Interviewer: The target is a bacterial PLD phosphodiesterase domain-containing protein: MKLEFPIITTPVKDDFLTKFQQLVDSDFKELILIAPFVDGQLIQNLMLRFPLSERKLTIVTRYGDLYKKQKKNLNIAVKRLTKMARKDPTLSQRVIWYVNKRVHAKVFIVNWESVLFGSQNLTYSALKENYELGAYFEDLAQYKSDLETFVKAVISGSTQTLFPT

The starting design is a 68-residue minibinder: DEEEDEEEVREAMRELLELLIELFKSGKIKNIFALMFFLMQIPDSKDAEVTKEAVEELIEIARRIMES

Predicted starting complex, target first:
């Protein structure tokens, strides 16, 4: 078991952003993003840097209790995914964005090999402004079964998808 | 003093994390979800005092588990 500690974000230190950037800049094949709140701009930026032809992306968020501006930004991200799917029909089989109205966890899984989790949503405030505490596990072998069960439960509790539509 | 407040929060967060690691190594916290549950209790806040108070409450809980 490899455990990288601590990931502490304050208004002047962006350890979560740095770790998240390292993860998305890697040669990953599968990314699972679970958080109550995400900024649509961060998802759009991920899509621009993320060649999806062979990669899988699962997103689980809330939707119905978002700020008007935040919901608008999510809708723009979904529109971009839809436009990309017109150019690459396989995208609808590899990218799924679920809505779970009760999700509380903040869990980001890479290749089912590592997980970043903690207090942080995938939002501008969590990356730049808030005090956040997180942990990063690099070798999930002994926890993978439990995390798979957890992810299945979160997905099974979803009420709709934002993508594919 | 904002620098002093930030350092106080950072020190409290470091203390909490050290306790959680020790609970995990000792087997008193056996699964990853207990760690996730602790960390989820930290509020969505940029306020140092709000954050420090929440972290100190979590430290107290962790210490009780360690001593049980």
């Amino acid at each position: 078991m490899k455990l990288e500690f601590p990931i502490i974000t304050t208004p002047v230190k962006d350890d979560f952003l740095t770790k998240f950037q390292q993860l998305v800049d890697s040669d990953f094949k599968e990314l699972i993003l679970i958080a109550p709140f995400v900024d649509g701009q961060l998802i759009q930026n991920l899509m621009l840097r993320f060649p999806l032809s062979e990669r899988k992306l699962t997103i689980v968020t809330r939707y119905g209790d978002l700020y008007k501006k935040q919901k608008k930004n999510l809708n723009i991200a979904v529109k971009r995914l839809t436009k990309m799917a017109r150019k690459d029909p396989t995208l609808s089989q590899r990218v799924i964005w679920y809505v779970n109205k009760r999700v509380h966890a903040k869990v980001f899984i890479v290749n089912w090999e590592s997980v970043l989790f903690g207090s942080q949503n995938l939002t501008y405030s969590a990356l730049k402004e808030n005090y956040e505490l997180g942990a990063y596990f690099e070798d999930l072998a002994q926890y993978k079964s439990d995390l798979e069960t957890f992810v299945k439960a979160v997905i099974s509790g979803s009420t709709q998808t934002l993508f594919p539509t | 003093d904002e620098e002093e407040d930030e350092e106080e929060v950072r020190e409290a967060m470091r203390e909490l994390l050290e306790l959680l690691i020790e609970l995990f190594k000792s087997g008193k916290i056996k699964n990853i979800f207990a760690l996730m549950f602790f960390l989820m209790q930290i509020p969505d806040s940029k306020d140092a005092e709000v954050t420090k108070e929440a972290v100190e409450e979590l430290i107290e809980i962790a210490r009780r588990i360690m001593e049980s």

Where do they meet?

Designer: Two binder helices lie across target strands bearing Phe5, Phe117, Leu133 and Phe137, while a loop and the third helix reach target Tyr131. All structures and outcomes here come from computing and comparing predicted interfaces, not from measurement. Swaps are always in the binder, and the residues they touch are the target's.

Interviewer: What do Leu17Tyr and Phe33Leu do?

Designer: Leu17, in the first helix, touches Phe5 and Pro6; Phe33, in the second, touches Asp146, Leu147 and Phe150. The mutant outperforms the start in silico and becomes the incumbent, the design that further swaps build on and are judged against. Tyr17 adds Leu133, Ala135 and a hydrogen bond to Glu4's backbone, while Leu33 keeps Phe150. The ring's wider reach may explain the gain, though neither swap is isolated.

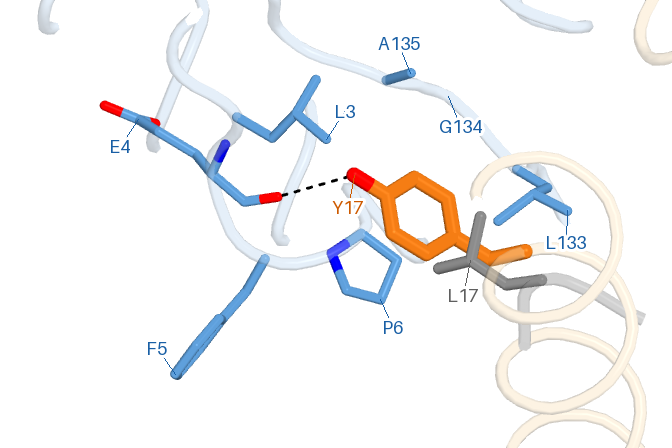
Leu17Tyr near target Glu4, Phe5, Pro6 and Leu133, with the old side chain gray, the new orange and the target blue. The close-ups each come from a single predicted structure, whose polar contacts are dashed; the text goes by what most predictions agree on, which may be fewer bonds.

Interviewer: And Arg10Glu with Asp44Ser?

Designer: Arg10 rests on Ile8, and loop residue Asp44 hydrogen-bonds to Asn130 beside negatively charged Glu132. The pair is computed to be favorable and joins the incumbent. Glu10 adds contact with Lys13, and Ser44 hydrogen-bonds to Glu132 and Ser119's backbone. Both plausibly suit the local charges better.

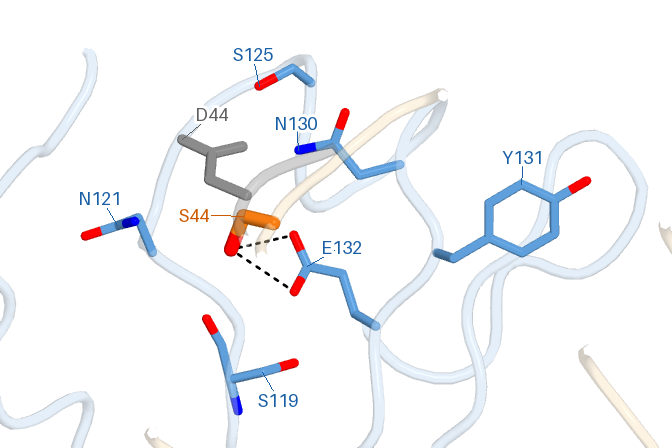
Asp44Ser among target Ser119, Asn130 and Glu132.

Interviewer: What about Met13Glu and Leu16Ala?

Designer: Both original side chains reach from the first helix to Leu133. Replacing them is expected to hurt badly. No reliable placement emerges for the binder, perhaps because a charge and a shorter side chain cover that hydrophobic spot poorly.

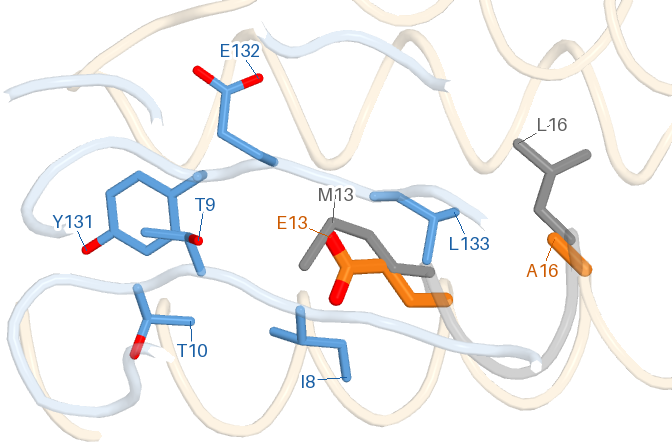
Met13Glu and Leu16Ala near target Ile8, Tyr131 and Leu133.

Interviewer: In the loop, Ile42Phe with Lys46Tyr?

Designer: Ile42 meets Ser119 and Leu133, and Lys46 forms a salt bridge with Glu129. This mutant underperforms in silico. Phe42 adds Tyr131 and Glu132, while Tyr46 has a backbone hydrogen bond to Asn130. Losing the salt bridge may outweigh the extra packing.

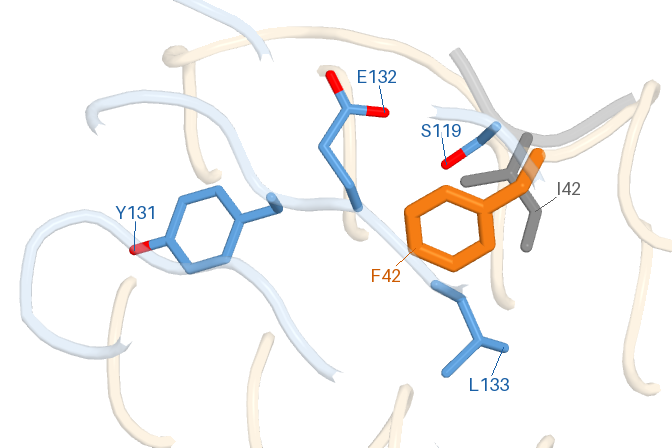
Ile42Phe beside target Ser119, Tyr131, Glu132 and Leu133.

Interviewer: How do Glu6Leu and Ser45Arg fare?

Designer: Glu6, early in the first helix, touches Pro11 and Tyr131; Ser45 pairs backbone to backbone with Tyr131. The prediction is essentially unchanged, so the incumbent stays. Leu6 lies against Thr10, Pro11 and Val12. Arg45 keeps the hydrogen bond, which needs no side-chain atoms.

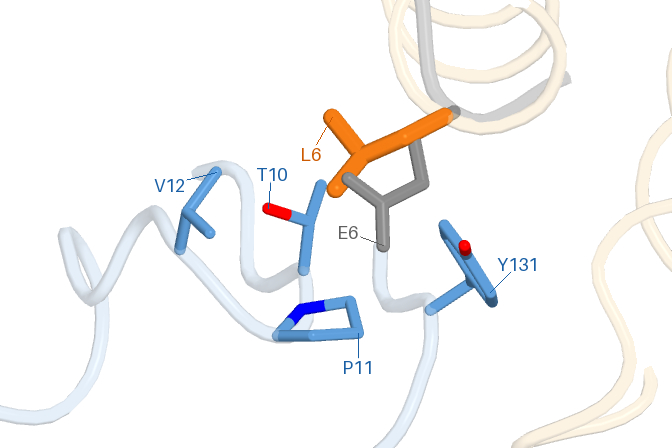
Glu6Leu near target Thr10, Pro11, Val12 and Tyr131.

Interviewer: Glu10Gln and Thr51Ile?

Designer: Glu10 contacts Ile8 and Lys13, and Thr51, in the third helix, contacts Tyr131. The mutant roughly ties in silico and is not kept. Gln10 shifts to Thr10 and Ile51 stays on Tyr131, suggesting that neither the charge nor the hydroxyl is essential.

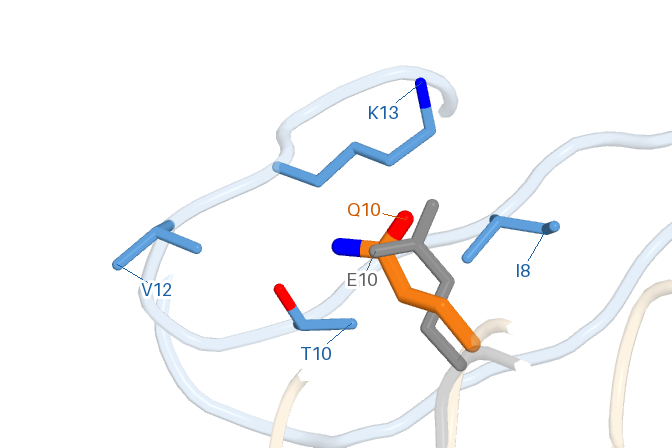
Glu10Gln with target Ile8, Thr10 and Lys13.

Interviewer: What happens with Tyr17Met and Ser45Thr?

Designer: Tyr17 spans Phe5, Pro6, Leu133 and Ala135, while Ser45 bonds to Tyr131's backbone. The combination is computed to be unfavorable. Thr45 preserves that bond, but Met17 loses Phe5 and Ala135, so a flexible chain may fill this patch less well than a ring.

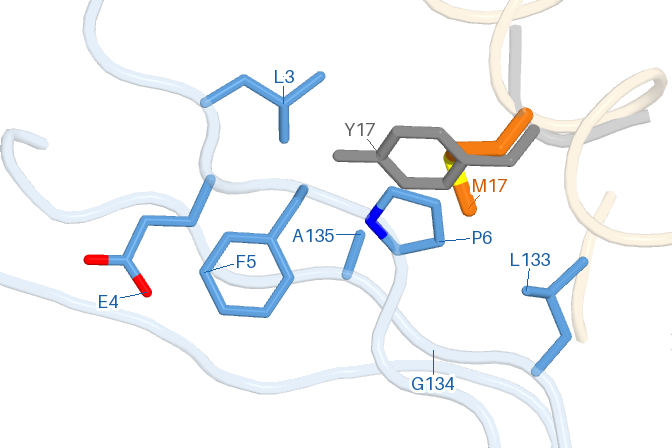
Tyr17Met against target Phe5, Pro6, Leu133 and Ala135.

Interviewer: And Lys25Glu with Asn31Val?

Designer: Lys25, in the first helix, only grazes Met1, as loop residue Asn31 does Asp146. The mutant underperforms severely in silico. Glu25 has no stable partner, Val31 remains peripheral, and binder Ile32 loses Leu147. These small contact changes don't explain so large a drop.

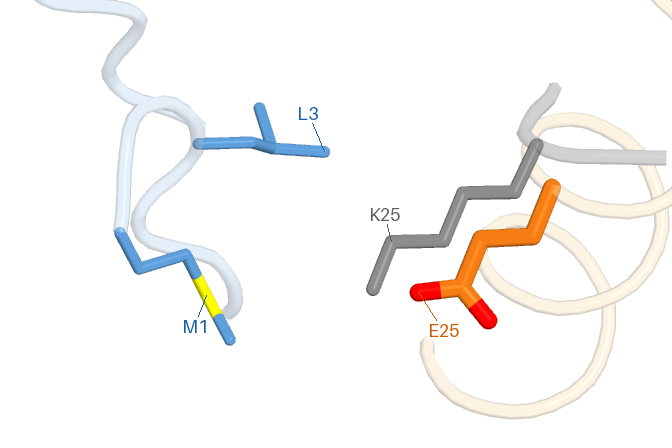
Lys25Glu near target Met1 and Leu3.

Interviewer: How about Leu33Glu and Lys46Asp?

Designer: In the incumbent, Leu33 touches Asp146 and Phe150, and Lys46 pairs with Glu129. These swaps are expected to hurt greatly. Glu33 gives up its packing and sits near Asp146, while Asp46 trades the salt bridge for a backbone hydrogen bond to Asn130. Both acids probably suit their acidic surroundings poorly.

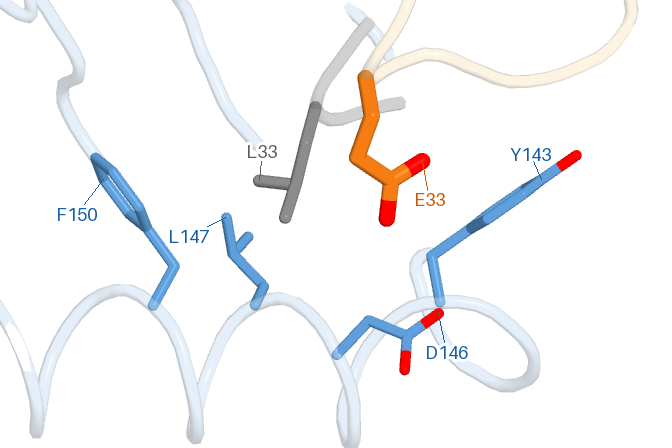
Leu33Glu beside target Tyr143, Asp146, Leu147 and Phe150.

Interviewer: What if Tyr17Met comes with Ala48Pro?

Designer: Tyr17 covers the patch around Phe5 and Ala135, and Ala48, in the third helix, touches Tyr131. This mutant underperforms in silico. Pro48 retains Tyr131, and Met17 holds Phe5 this time but again misses Ala135. Two setbacks sharing methionine point toward the lost tyrosine, without isolating it.

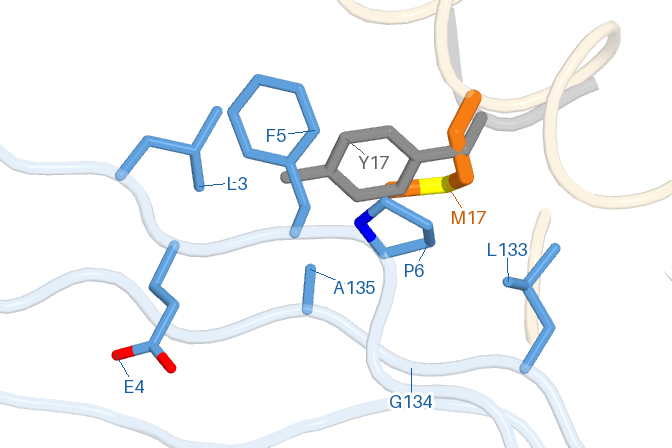
Tyr17Met amid target Phe5, Pro6, Leu133 and Ala135.

Interviewer: Phe24Tyr and Ser45Leu?

Designer: Phe24, late in the first helix, nestles among Met1, Phe137 and Tyr143; Ser45 pairs with Tyr131. The result is computed to be strongly unfavorable, and the binder's position becomes uncertain. Burying a hydroxyl may be costly, though leucine could also disturb the loop.

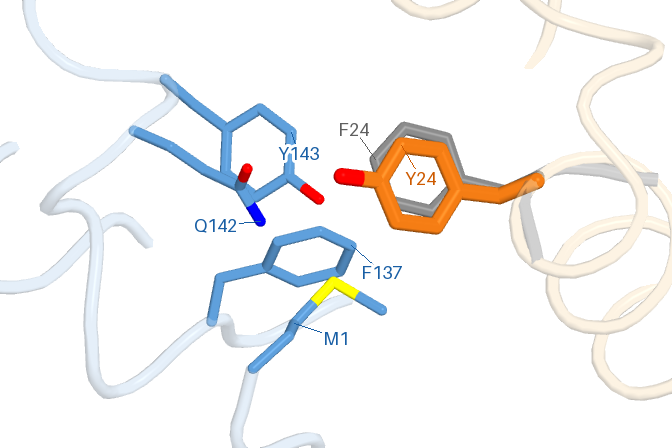
Phe24Tyr, laid onto the earlier design's pose, near target Met1, Phe137 and Tyr143.

Interviewer: What of Leu16Ile with Asn31Arg?

Designer: Leu16 leans on Leu133, and Asn31 skims Asp146. The pair is expected to hurt substantially, leaving no trustworthy arrangement to inspect. Both replacements of Asn31 accompany large losses, so it may shape the binder's loop, but isoleucine's branching could also fit the helix poorly.

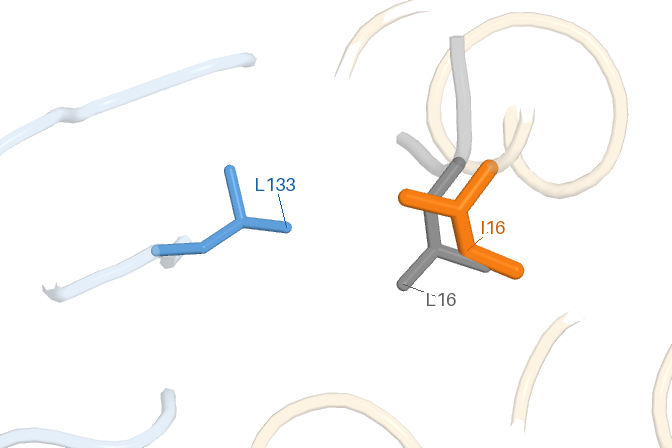
Leu16Ile next to target Leu133.

Interviewer: And Phe24Thr with Thr51Ile?

Designer: Phe24 contacts Met1, Phe137 and Tyr143, and Thr51 contacts Tyr131. In silico, the mutant underperforms by a wide margin. Thr24 makes no lasting contact, while Ile51 keeps Tyr131. Since Thr51Ile appears in an earlier neutral mutant, the missing ring is the likelier cause.

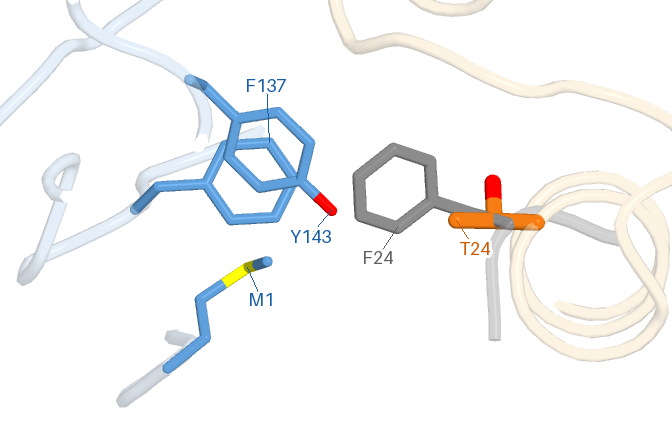
Phe24Thr with target Met1, Phe137 and Tyr143.

Interviewer: In the second helix, Ile32Leu and Leu35Lys?

Designer: Ile32 and Leu35 both cover Phe117 and Phe137, with Ile32 also reaching Tyr143 and Leu147. The swaps are computed to be highly unfavorable. Leu32 retains only Phe137 and Tyr143, and Lys35 merely brushes Phe117. This aromatic surface probably accommodates neither charge nor looser packing well.

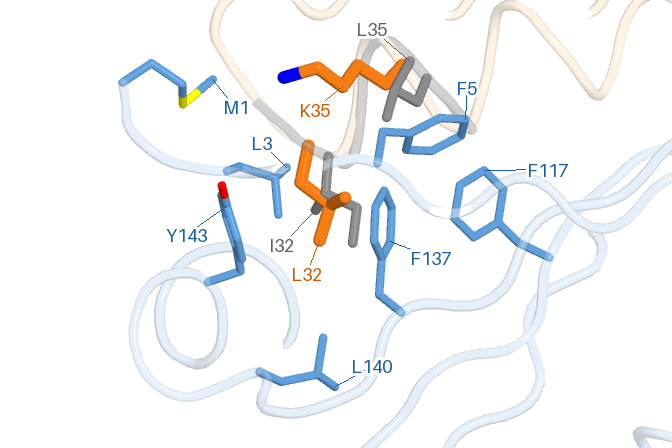
Ile32Leu and Leu35Lys near target Phe117, Phe137 and Tyr143.

Interviewer: What do Val9Trp and Met40Leu give?

Designer: Val9, in the first helix, touches Tyr131; Met40, in the second, touches His104 and Ala105. Together the swaps are expected to hurt sharply. No dependable complex is predicted. Tryptophan may crowd Tyr131, but leucine's share is unknown.

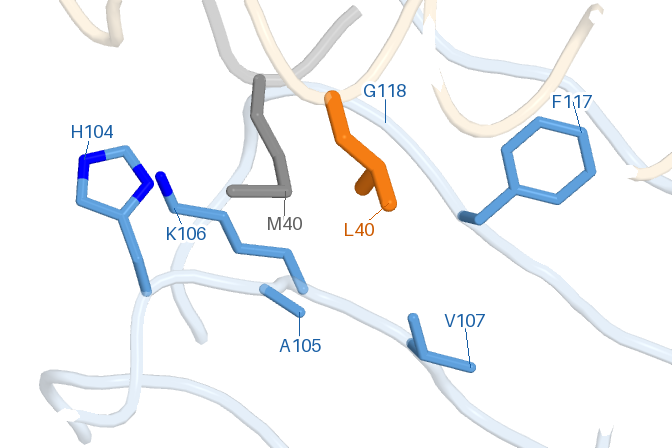
Met40Leu near target His104, Ala105 and Phe117.

Interviewer: And Glu6Asn with Met40Ala?

Designer: Glu6 rests on Pro11 and Tyr131, and Met40 on His104 and Ala105. This mutant outperforms the incumbent in silico and replaces it. Asn6 keeps Pro11 and hydrogen-bonds to Tyr131, Ala40 makes only glancing contacts, and binder Met13 gains Ile8 and Tyr131. A better fit around Tyr131 may contribute, as may less bulk at position 40.

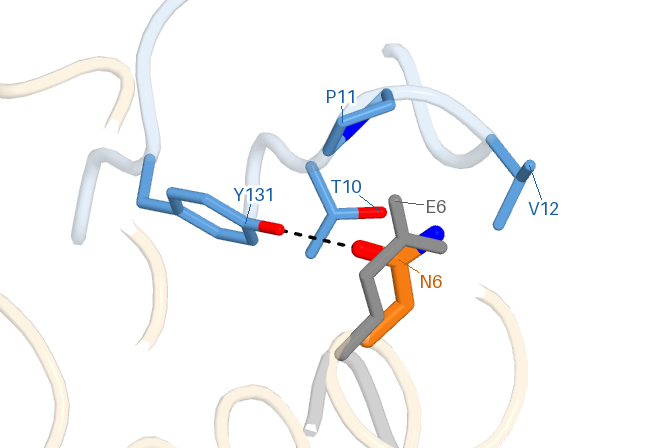
Glu6Asn beside target Thr10, Pro11, Val12 and Tyr131.

Interviewer: Which design comes out best overall?

Designer: The one carrying Glu6Asn, Arg10Glu, Leu17Tyr, Phe33Leu, Met40Ala and Asp44Ser, which far outperforms the start in silico: DEEEDNEEVEEAMRELYELLIELFKSGKIKNILALMFFLAQIPSSKDAEVTKEAVEELIEIARRIMES

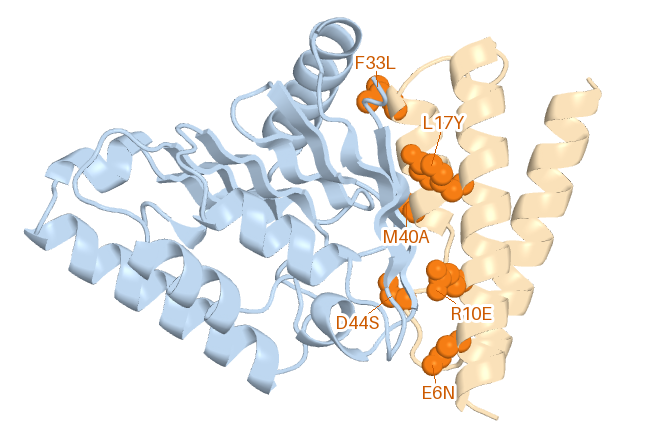
The final complex, with the target pale blue, the binder pale orange and side chains that differ from the start as orange spheres.

Interviewer: So what does this target want from a binder?

Designer: The predictions favor a hydrophobic center: binder Met13, Leu16, Leu39 and Ile42 around target Leu133, and binder Ile32 and Leu35 over target Phe117 and Phe137. They also favor rings at two binder positions, tyrosine at 17 and phenylalanine at 24.

At the edges they favor matched polar partners, with binder Asn6, Ser44 and Lys46 meeting target Tyr131, Glu132 and Glu129 respectively, and the backbone of binder Ser45 paired with target Tyr131. Binder position 40 can be small.

They argue against charges in the hydrophobic center and acids facing target Glu129, Glu132 or Asp146, and for caution with binder Lys25 and Asn31, however peripheral they look. Because every mutant carries two swaps, each single-position preference remains an inference.